The target is a pectinesterase inhibitor domain-containing protein from Paniceae: MAPWEGQGRGSAPPIAGAAAPPCVMQKLAIIAVDLLTANATSTSTQIGNQLKKEDNIGGPMRWCLQACQALYGSMLQMQPRCSDLVKDFRYGEAKSCLGQAAREAEQCEAEFVRRRVASPLTVEDGCAFKLAKLASALLQHAGD

The starting binder is a 112-residue nanobody: EVQLVESGGGLVQAGGSLRLSCVASGITSDGLNMAWYRQPPGNERDWVATIVEGVIEYADSVKGRFTVSRDNAKNTLYLQMNSLEPEDTATYYCWDLLRKIWGQGTLVTVSS

Folding the sequences together gives this model.
């Protein structure tokens, strides 16, 4: 489990009759998706820079960074479609797309845990996971 | 364990102001992504405002009168309510979008 998971467990029942207008929640979800894309872009650049540094050393850090490079690459390839799905009110598909992004952030962090290497990306992975989950939560409120 | 505690409610005359607080405990200070809801007596909870990554949206009925702000150092979300009307009478709740938890609520009564 990633270090930022497992927080908060509500005991209150689901919101009955409490709804924001769908266009407001869609707007906020689009913003969260755009922030996810910006975070993933920055993180991918950081990974690339760190891999150039690691090319002459090798070892478990390089393997973890290479795995994360692939995961963030996959995440970034899907971001335009995730954004389009939100804009087109296809919230079920959008939530599936965002769920994949959240899992990819978790998988990147898990590579470091598996190899017992201190992750240099914990903040970035946490941010990506948070933003994907926020976007998904906002779509749930939009009434999909 | 995460808890949300609202405070600042009370009795106020129409045209008056109140500031509500929502203190989040057990949360790291990595930003507040939260909403304010209110439940008028005998009615369902209504959305009031949402803050996501610093972007704030308001219900039309409160826009221009209510202001959301946050203090990340104190893990506190505020709702400044100005120009209060009797229709604003409700129990006000904060809700954490990520953790999906509600506070206990704080009662606001606006008398004519």
């Amino acid at each position: 489990m990633a270090p930022w998971e497992g927080q908060g467990r509500g005991s209150a029942p689901p919101i009955a009759g409490a709804a924001a207008p769908p266009c407001v929640m869609q707007k906020l979800a689009i913003i969260a998706v755009d922030l996810l894309t910006a975070n993933a872009t920055s993180t991918s650049t950081q990974i690339g820079n760190q891999l150039k540094k690691e090319d002459n050393i090798g070892g478990p850090m390089r393997w973890c960074l290479q795995a994360c490079q692939a995961l963030y690459g996959s995440m970034l390839q899907m971001q335009p479609r995730c954004s389009d799905l939100v804009k087109d009110f296809r919230y079920g598909e959008a939530k599936s797309c965002l769920g994949q992004a959240a899992r990819e952030a978790e998988q990147c962090e898990a590579e470091f845990v598996r190899r017992r290497v201190a992750s240099p990306l914990t903040v970035e992975d946490g941010c990506a996971f948070k933003l994907a989950k926020l976007a998904s939560a906002l779509l749930q409120h939009a009434g999909d | 364990e995460v808890q949300l505690v609202e405070s600042g409610g009370g009795l106020v005359q129409a045209g008056g102001s109140l500031r509500l607080s929502c203190v989040a405990s057990g949360i790291t200070s990595d930003g507040l992504n939260m909403a304010w809801y209110r439940q008028p007596p005998g009615n369902e909870r209504d959305w009031v405002a949402t803050i996501v990554e610093g972007v704030i949206e308001y219900a039309d009925s409160v826009k221009g009168r209510f202001t959301v702000s946050r203090d990340n150092a104190k893990n506190t979300l505020y709702l400044q309510m100005n120009s209060l009307e009797p229709e604003d009478t409700a129990t006000y709740y904060c809700w954490d979008l990520l953790r999906k938890i509600w506070g206990q609520g704080t009662l606001v009564t606006v008398s004519s």

The site comprises two helical stretches of the target, V24 to L35 and K130 to H141, and a loop from S11 to P21. Its largely hydrophobic surface includes L28, L134 and L138, with positive charges at K27, K130 and K133. Numbering is sequential along each chain and follows no antibody scheme. Each reported effect rests on a computed assessment of a predicted interface, so neither structures nor outcomes are measured. Every variant is made from and compared with the template, the best design so far.

E57->L in CDR2 is predicted to weaken binding greatly. The glutamate lies against target V24, K27 and L28 and forms a salt bridge with K27. Leucine cannot pair with that charge, which may explain why the variant has no reliable pose.

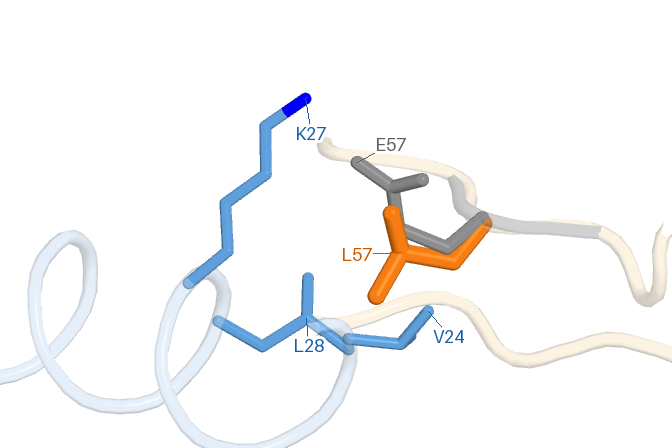
E57->L overlaid on the template pose near target V24, K27 and L28, with the old side chain gray, the new one orange and target residues blue. Only one of the repeated predictions is pictured each time, with dashes for its possible hydrogen bonds; the discussion ignores those that don't recur across predictions.

Modelled engagement of the target by the T28->Y/V55->L variant wanes sharply. Binder T28 has no stable contact, whereas V55 rests on target L28 and I31. Both replacements add bulk, but the complex is too uncertain to show which is poorly accommodated.

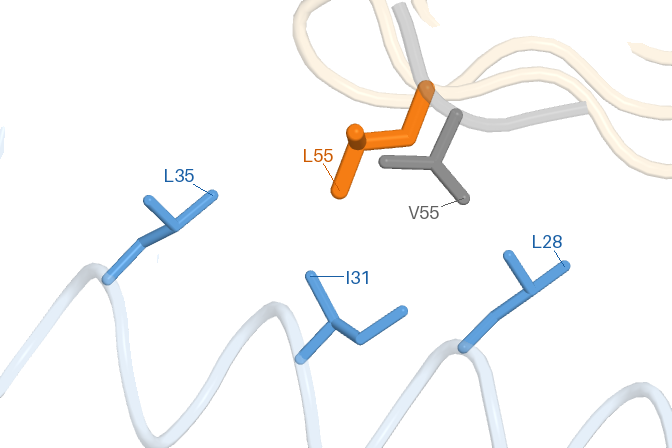
V55->L beside target L28, I31 and L35.

Incorporating E53->D/V55->L is expected to reduce affinity markedly. Binder E53 touches target L35, L131 and L134 and pairs with K130, and the variant finds no dependable placement. Aspartate may be too short for these contacts, although V55->L, shared with the previous variant, could equally be responsible.

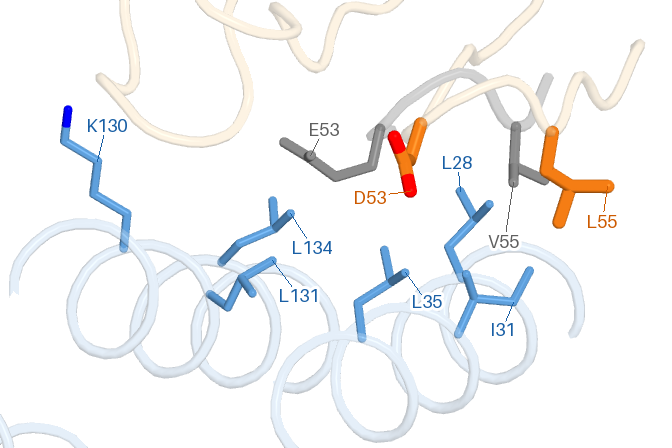
E53->D/V55->L with target L28, I31, L35, K130, L131 and L134.

K100->Q in CDR3 improves predicted binding. The lysine has no steady partner, and glutamine only grazes target G10, A137 and H141. Such light contacts explain little, though removing a positive charge may suit a site bearing several lysines. This variant becomes the template.

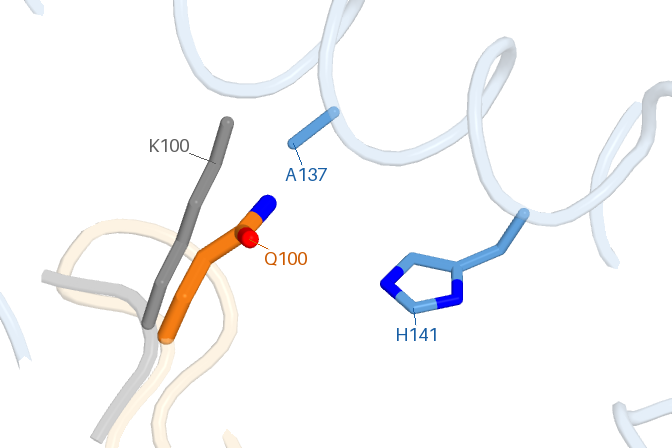
K100->Q near target A137 and H141.

Computed engagement by the E53->L variant falls steeply. Leucine keeps the contacts with target L35 and L131 and also reaches A32 and L134, but forfeits the salt bridge to K130. Additional hydrophobic contact apparently cannot compensate for the lost carboxylate.

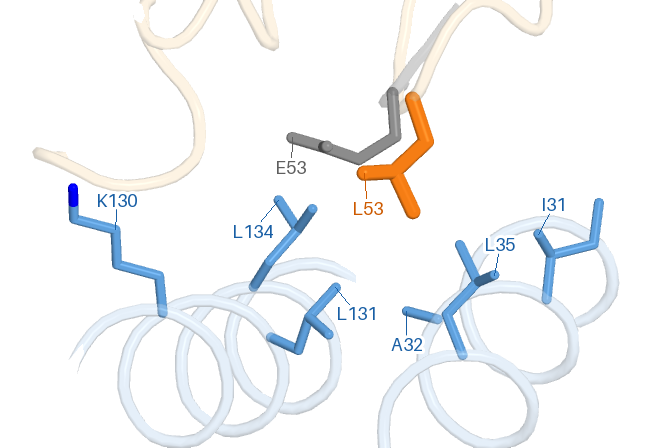
E53->L among target A32, L35, K130, L131 and L134.

Incorporating V52->T/E57->S is predicted to lower affinity greatly. Threonine brings a hydroxyl to where valine meets target L28, L134 and L138, while serine removes the charge facing target K27. Either change could account for the absence of a credible pose.

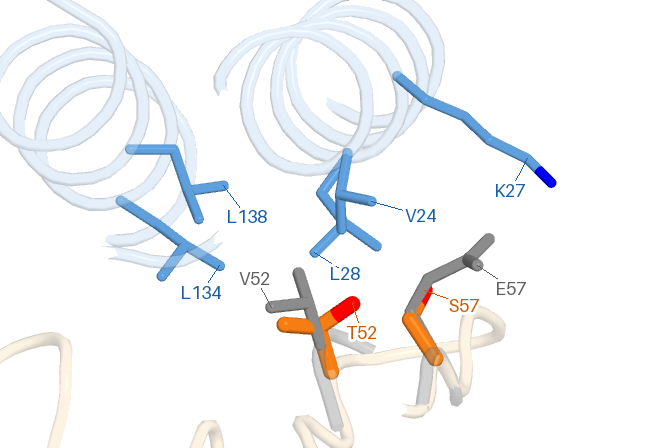
V52->T/E57->S overlaid on the template pose, with target V24, K27, L28, L134 and L138.

D30->K in CDR1 severely weakens modelled binding. Binder D30 makes a backbone hydrogen bond to target K130 in the starting design and only brushes it in the template. The variant cannot be placed reliably, perhaps because the new lysine repels K130.

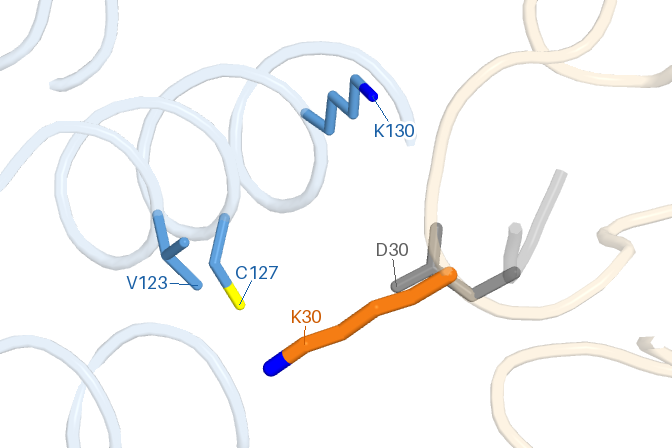
D30->K near target V123, C127 and K130.

Predicted engagement by the L97->F variant intensifies. In CDR3, leucine touches target L134 and L138, whereas phenylalanine spans M25, L138 and H141, plausibly because the larger ring fills more of the space between the helical stretches. Binder Y37 also gains a hydrogen bond to target H141, although binder E57 loses contact with target L28. The replacement joins K100->Q in the template.

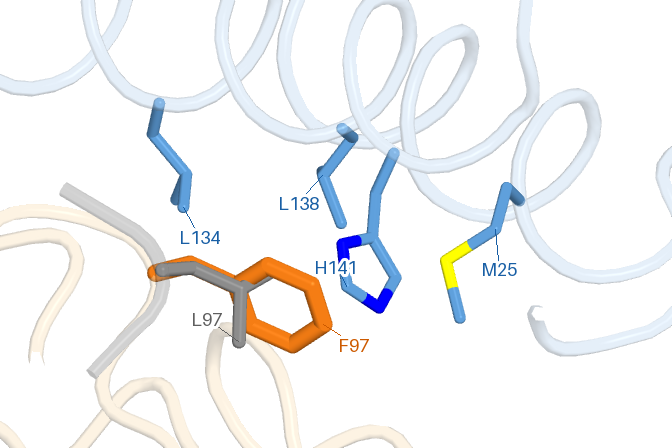
L97->F with target M25, L134, L138 and H141.

Incorporating E53->F is expected to cut affinity sharply. The ring retains target L35, L131 and L134 and adds I31 and A32, but cannot pair with K130. The pose shifts, and binder D30 takes up that salt bridge while binder V55, E57 and L98 each lose a contact. As with leucine, a broader hydrophobic footprint seems a poor exchange for glutamate.

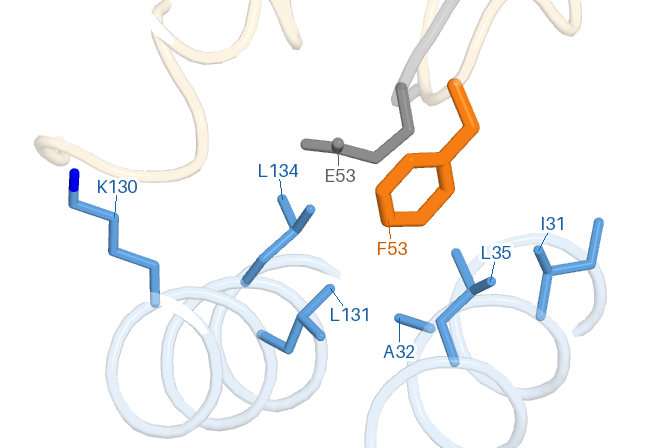
E53->F among target I31, A32, L35, K130, L131 and L134.

T50->I/R99->N improves computed binding. Isoleucine, like threonine, rests on target L28, and binder position 99 has no stable contact before or after. Elsewhere, binder W102 gains a backbone hydrogen bond to target S11. A more hydrophobic partner for L28 and the removal of another positive charge are both plausible causes, but they cannot be separated. Both replacements are carried forward.

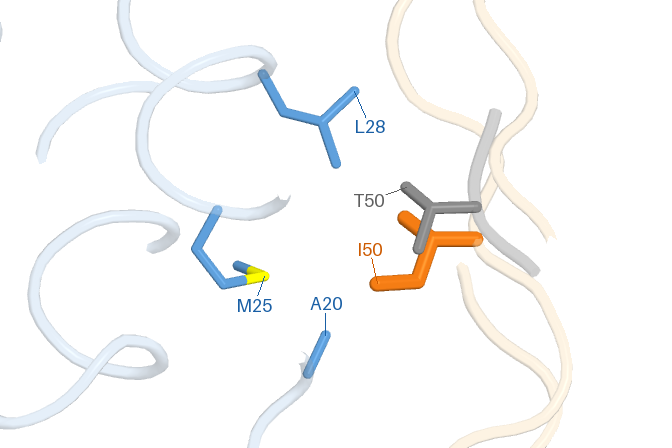
T50->I near target A20, M25 and L28.

Modelled engagement by the I50->P/F97->V variant wanes. Proline adds target V24 and M25 to its L28 contact, while valine touches L134 and L138 but misses M25 and H141. The binder shifts, drawing its V55 away from target L28 and I31. The cost may come from the missing ring, the backbone constraint of proline, or both.

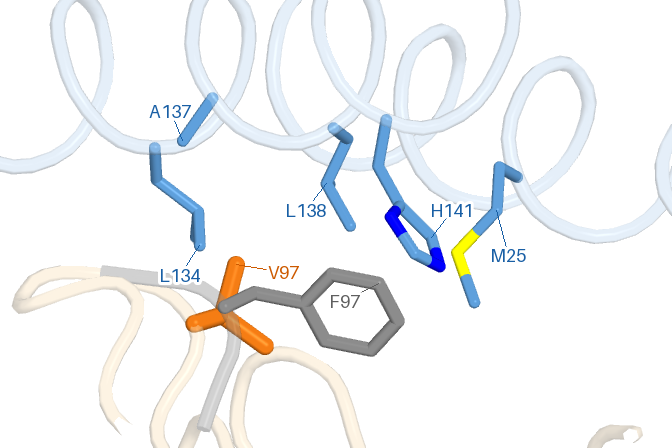
F97->V with target M25, L134, L138 and H141.

Incorporating F97->G reduces predicted affinity. With no side chain, this position gives up target M25, L138 and H141 and only skims L134. In the shifted pose, binder W47 and I50 pick up target M25, which may cushion the loss without replacing the ring.

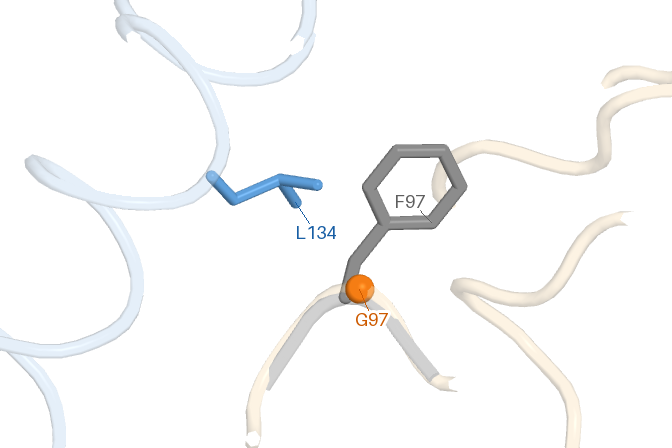
F97->G near target L134, with the template binder overlaid on the new pose.

V52->P/F97->S is predicted to weaken binding drastically. Both original side chains touch target L138, with valine also meeting L28 and phenylalanine M25 and H141. No trustworthy pose emerges. Serine removes hydrophobic surface and proline may distort CDR2, but their separate effects are unresolved.

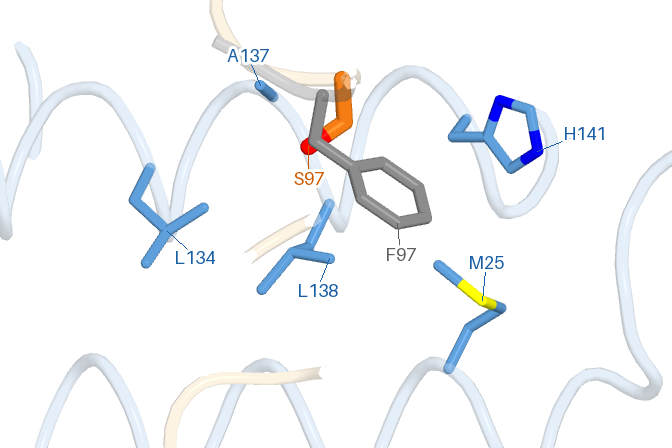
F97->S overlaid on the template pose, with target M25, L134, L138 and H141.

Computed engagement by the E57->L variant, now made on the current template, drops sharply. This time a pose is available, in which leucine keeps target L28 but loses V24 and the K27 salt bridge. New framework contacts with target G17 and A18 accompany losses at binder V55 and W102. The repeated result supports a need for the charge pair.

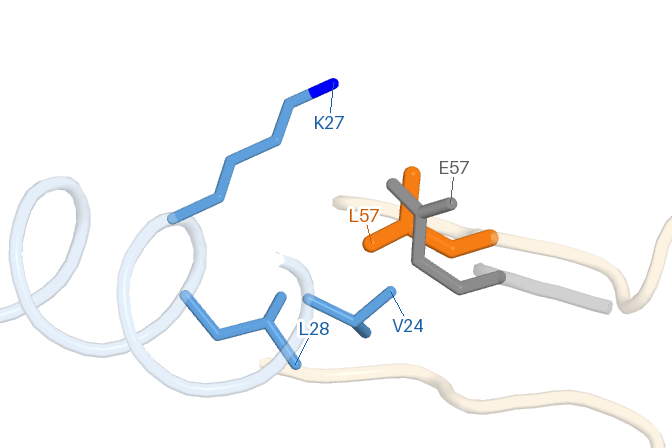
E57->L beside target V24, K27 and L28.

Incorporating V52->N is expected to reduce affinity greatly. Valine sits against target L28 and L138, whose side chains offer an amide no hydrogen-bonding partners. The cost of burying a polar group there may be why the variant lacks a settled pose.

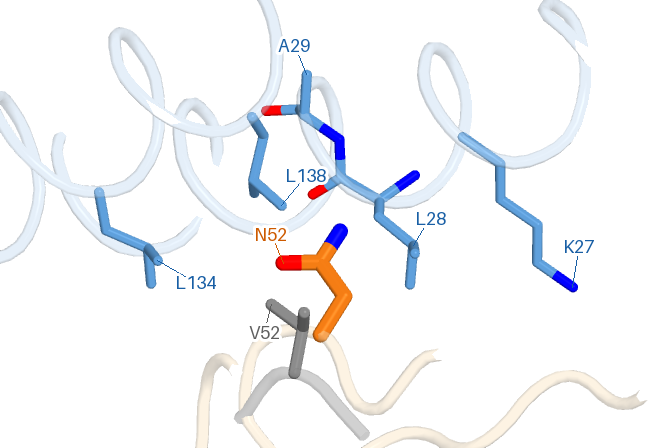
V52->N overlaid on the template pose, with target L28, L134 and L138.

N33->I in CDR1 markedly weakens predicted binding. Both side chains touch target L134, but the pose shifts. Binder Y37 loses its hydrogen bond to target H141, and binder V52 and E53 leave target L138 and L134, respectively. The branched isoleucine may fit poorly enough to displace its neighbours.

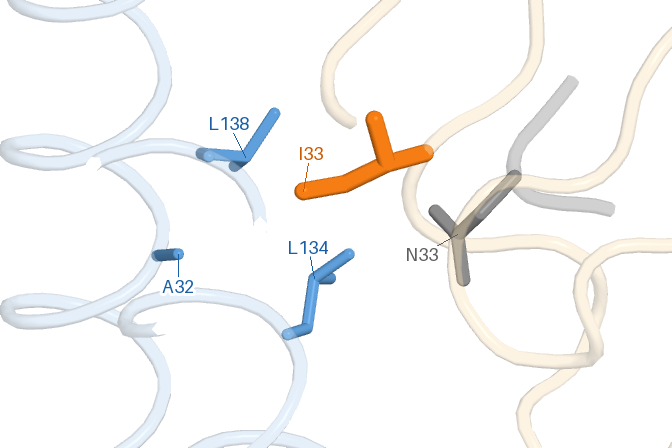
N33->I near target A32, L134 and L138.

Modelled engagement by the W95->N variant declines. Tryptophan lies against target P14 and H141, whereas asparagine makes no lasting contact. As the pose shifts, binder Y37 and F97 also lose H141, and F97 trades target M25 for L134. The indole therefore seems to help organize an aromatic cluster around the histidine.

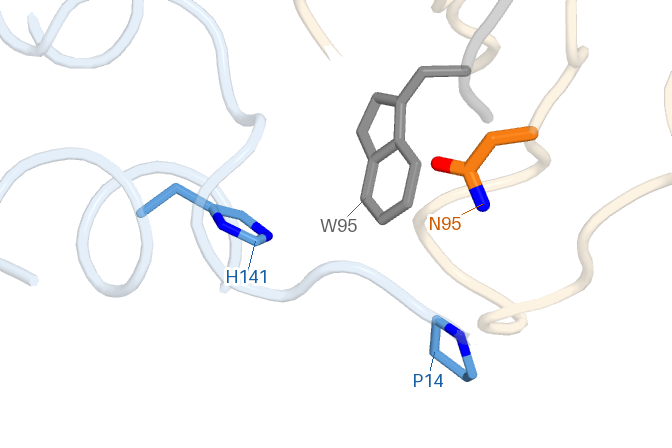
W95->N with target P14 and H141.

Incorporating N33->K is predicted to lower affinity severely. The compact asparagine rests on target L134, while the lysine variant has no well-defined pose. A long, charged side chain probably suits this leucine surface poorly, and the isoleucine result suggests that shape matters as well.

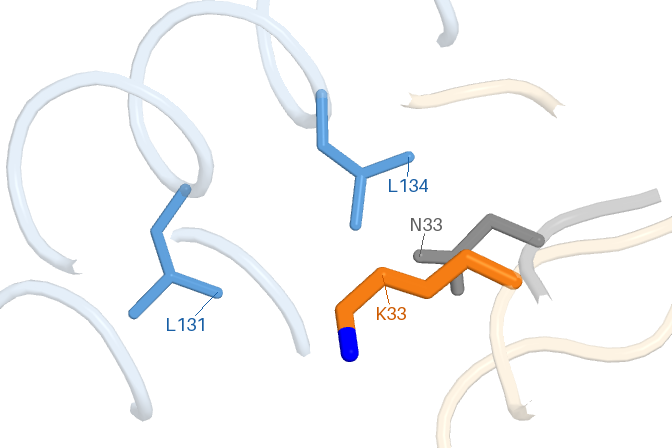
N33->K near target L131 and L134.

The best design carries T50->I/L97->F/R99->N/K100->Q, has a confidently modelled interface and is predicted to bind far better than the starting nanobody: EVQLVESGGGLVQAGGSLRLSCVASGITSDGLNMAWYRQPPGNERDWVAIIVEGVIEYADSVKGRFTVSRDNAKNTLYLQMNSLEPEDTATYYCWDFLNQIWGQGTLVTVSS

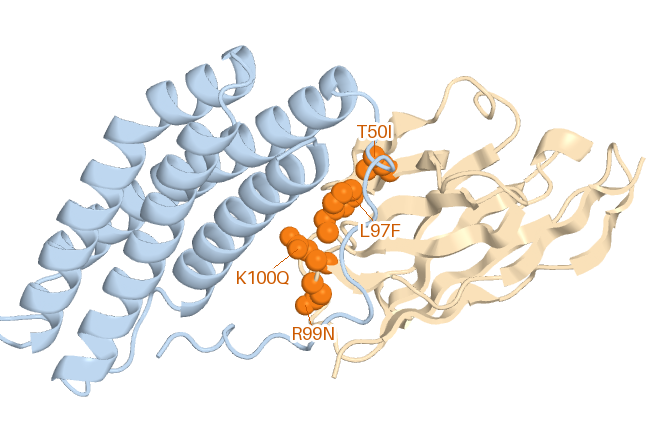
The final complex, with the target pale blue, the binder pale orange and the side chains that differ from the start as orange spheres.

The predictions favor a binder that covers the target's hydrophobic helices closely and carries acidic residues near its lysines. Binder I50, V52 and V55 supply aliphatic contacts around target L28, and binder L98 lies against target K130, K133 and L134. Large aromatic side chains are preferred at binder positions 95 and 97, where they join Y37 around target H141, while framework W47 covers target A20, P21 and V24. Glutamate is favored at binder position 57, opposite target K27, and at position 53, even though its salt bridge to target K130 is absent from the final model. Binder N33 is best retained, and a neutral glutamine is preferred to lysine at position 100, while I50 and N99 are supported only as a pair. The predictions disfavor lysine at binder positions 30 and 33, a polar side chain at 52, small residues at 95 or 97, and the exchange of either glutamate for a hydrophobic residue, even when that adds contacts.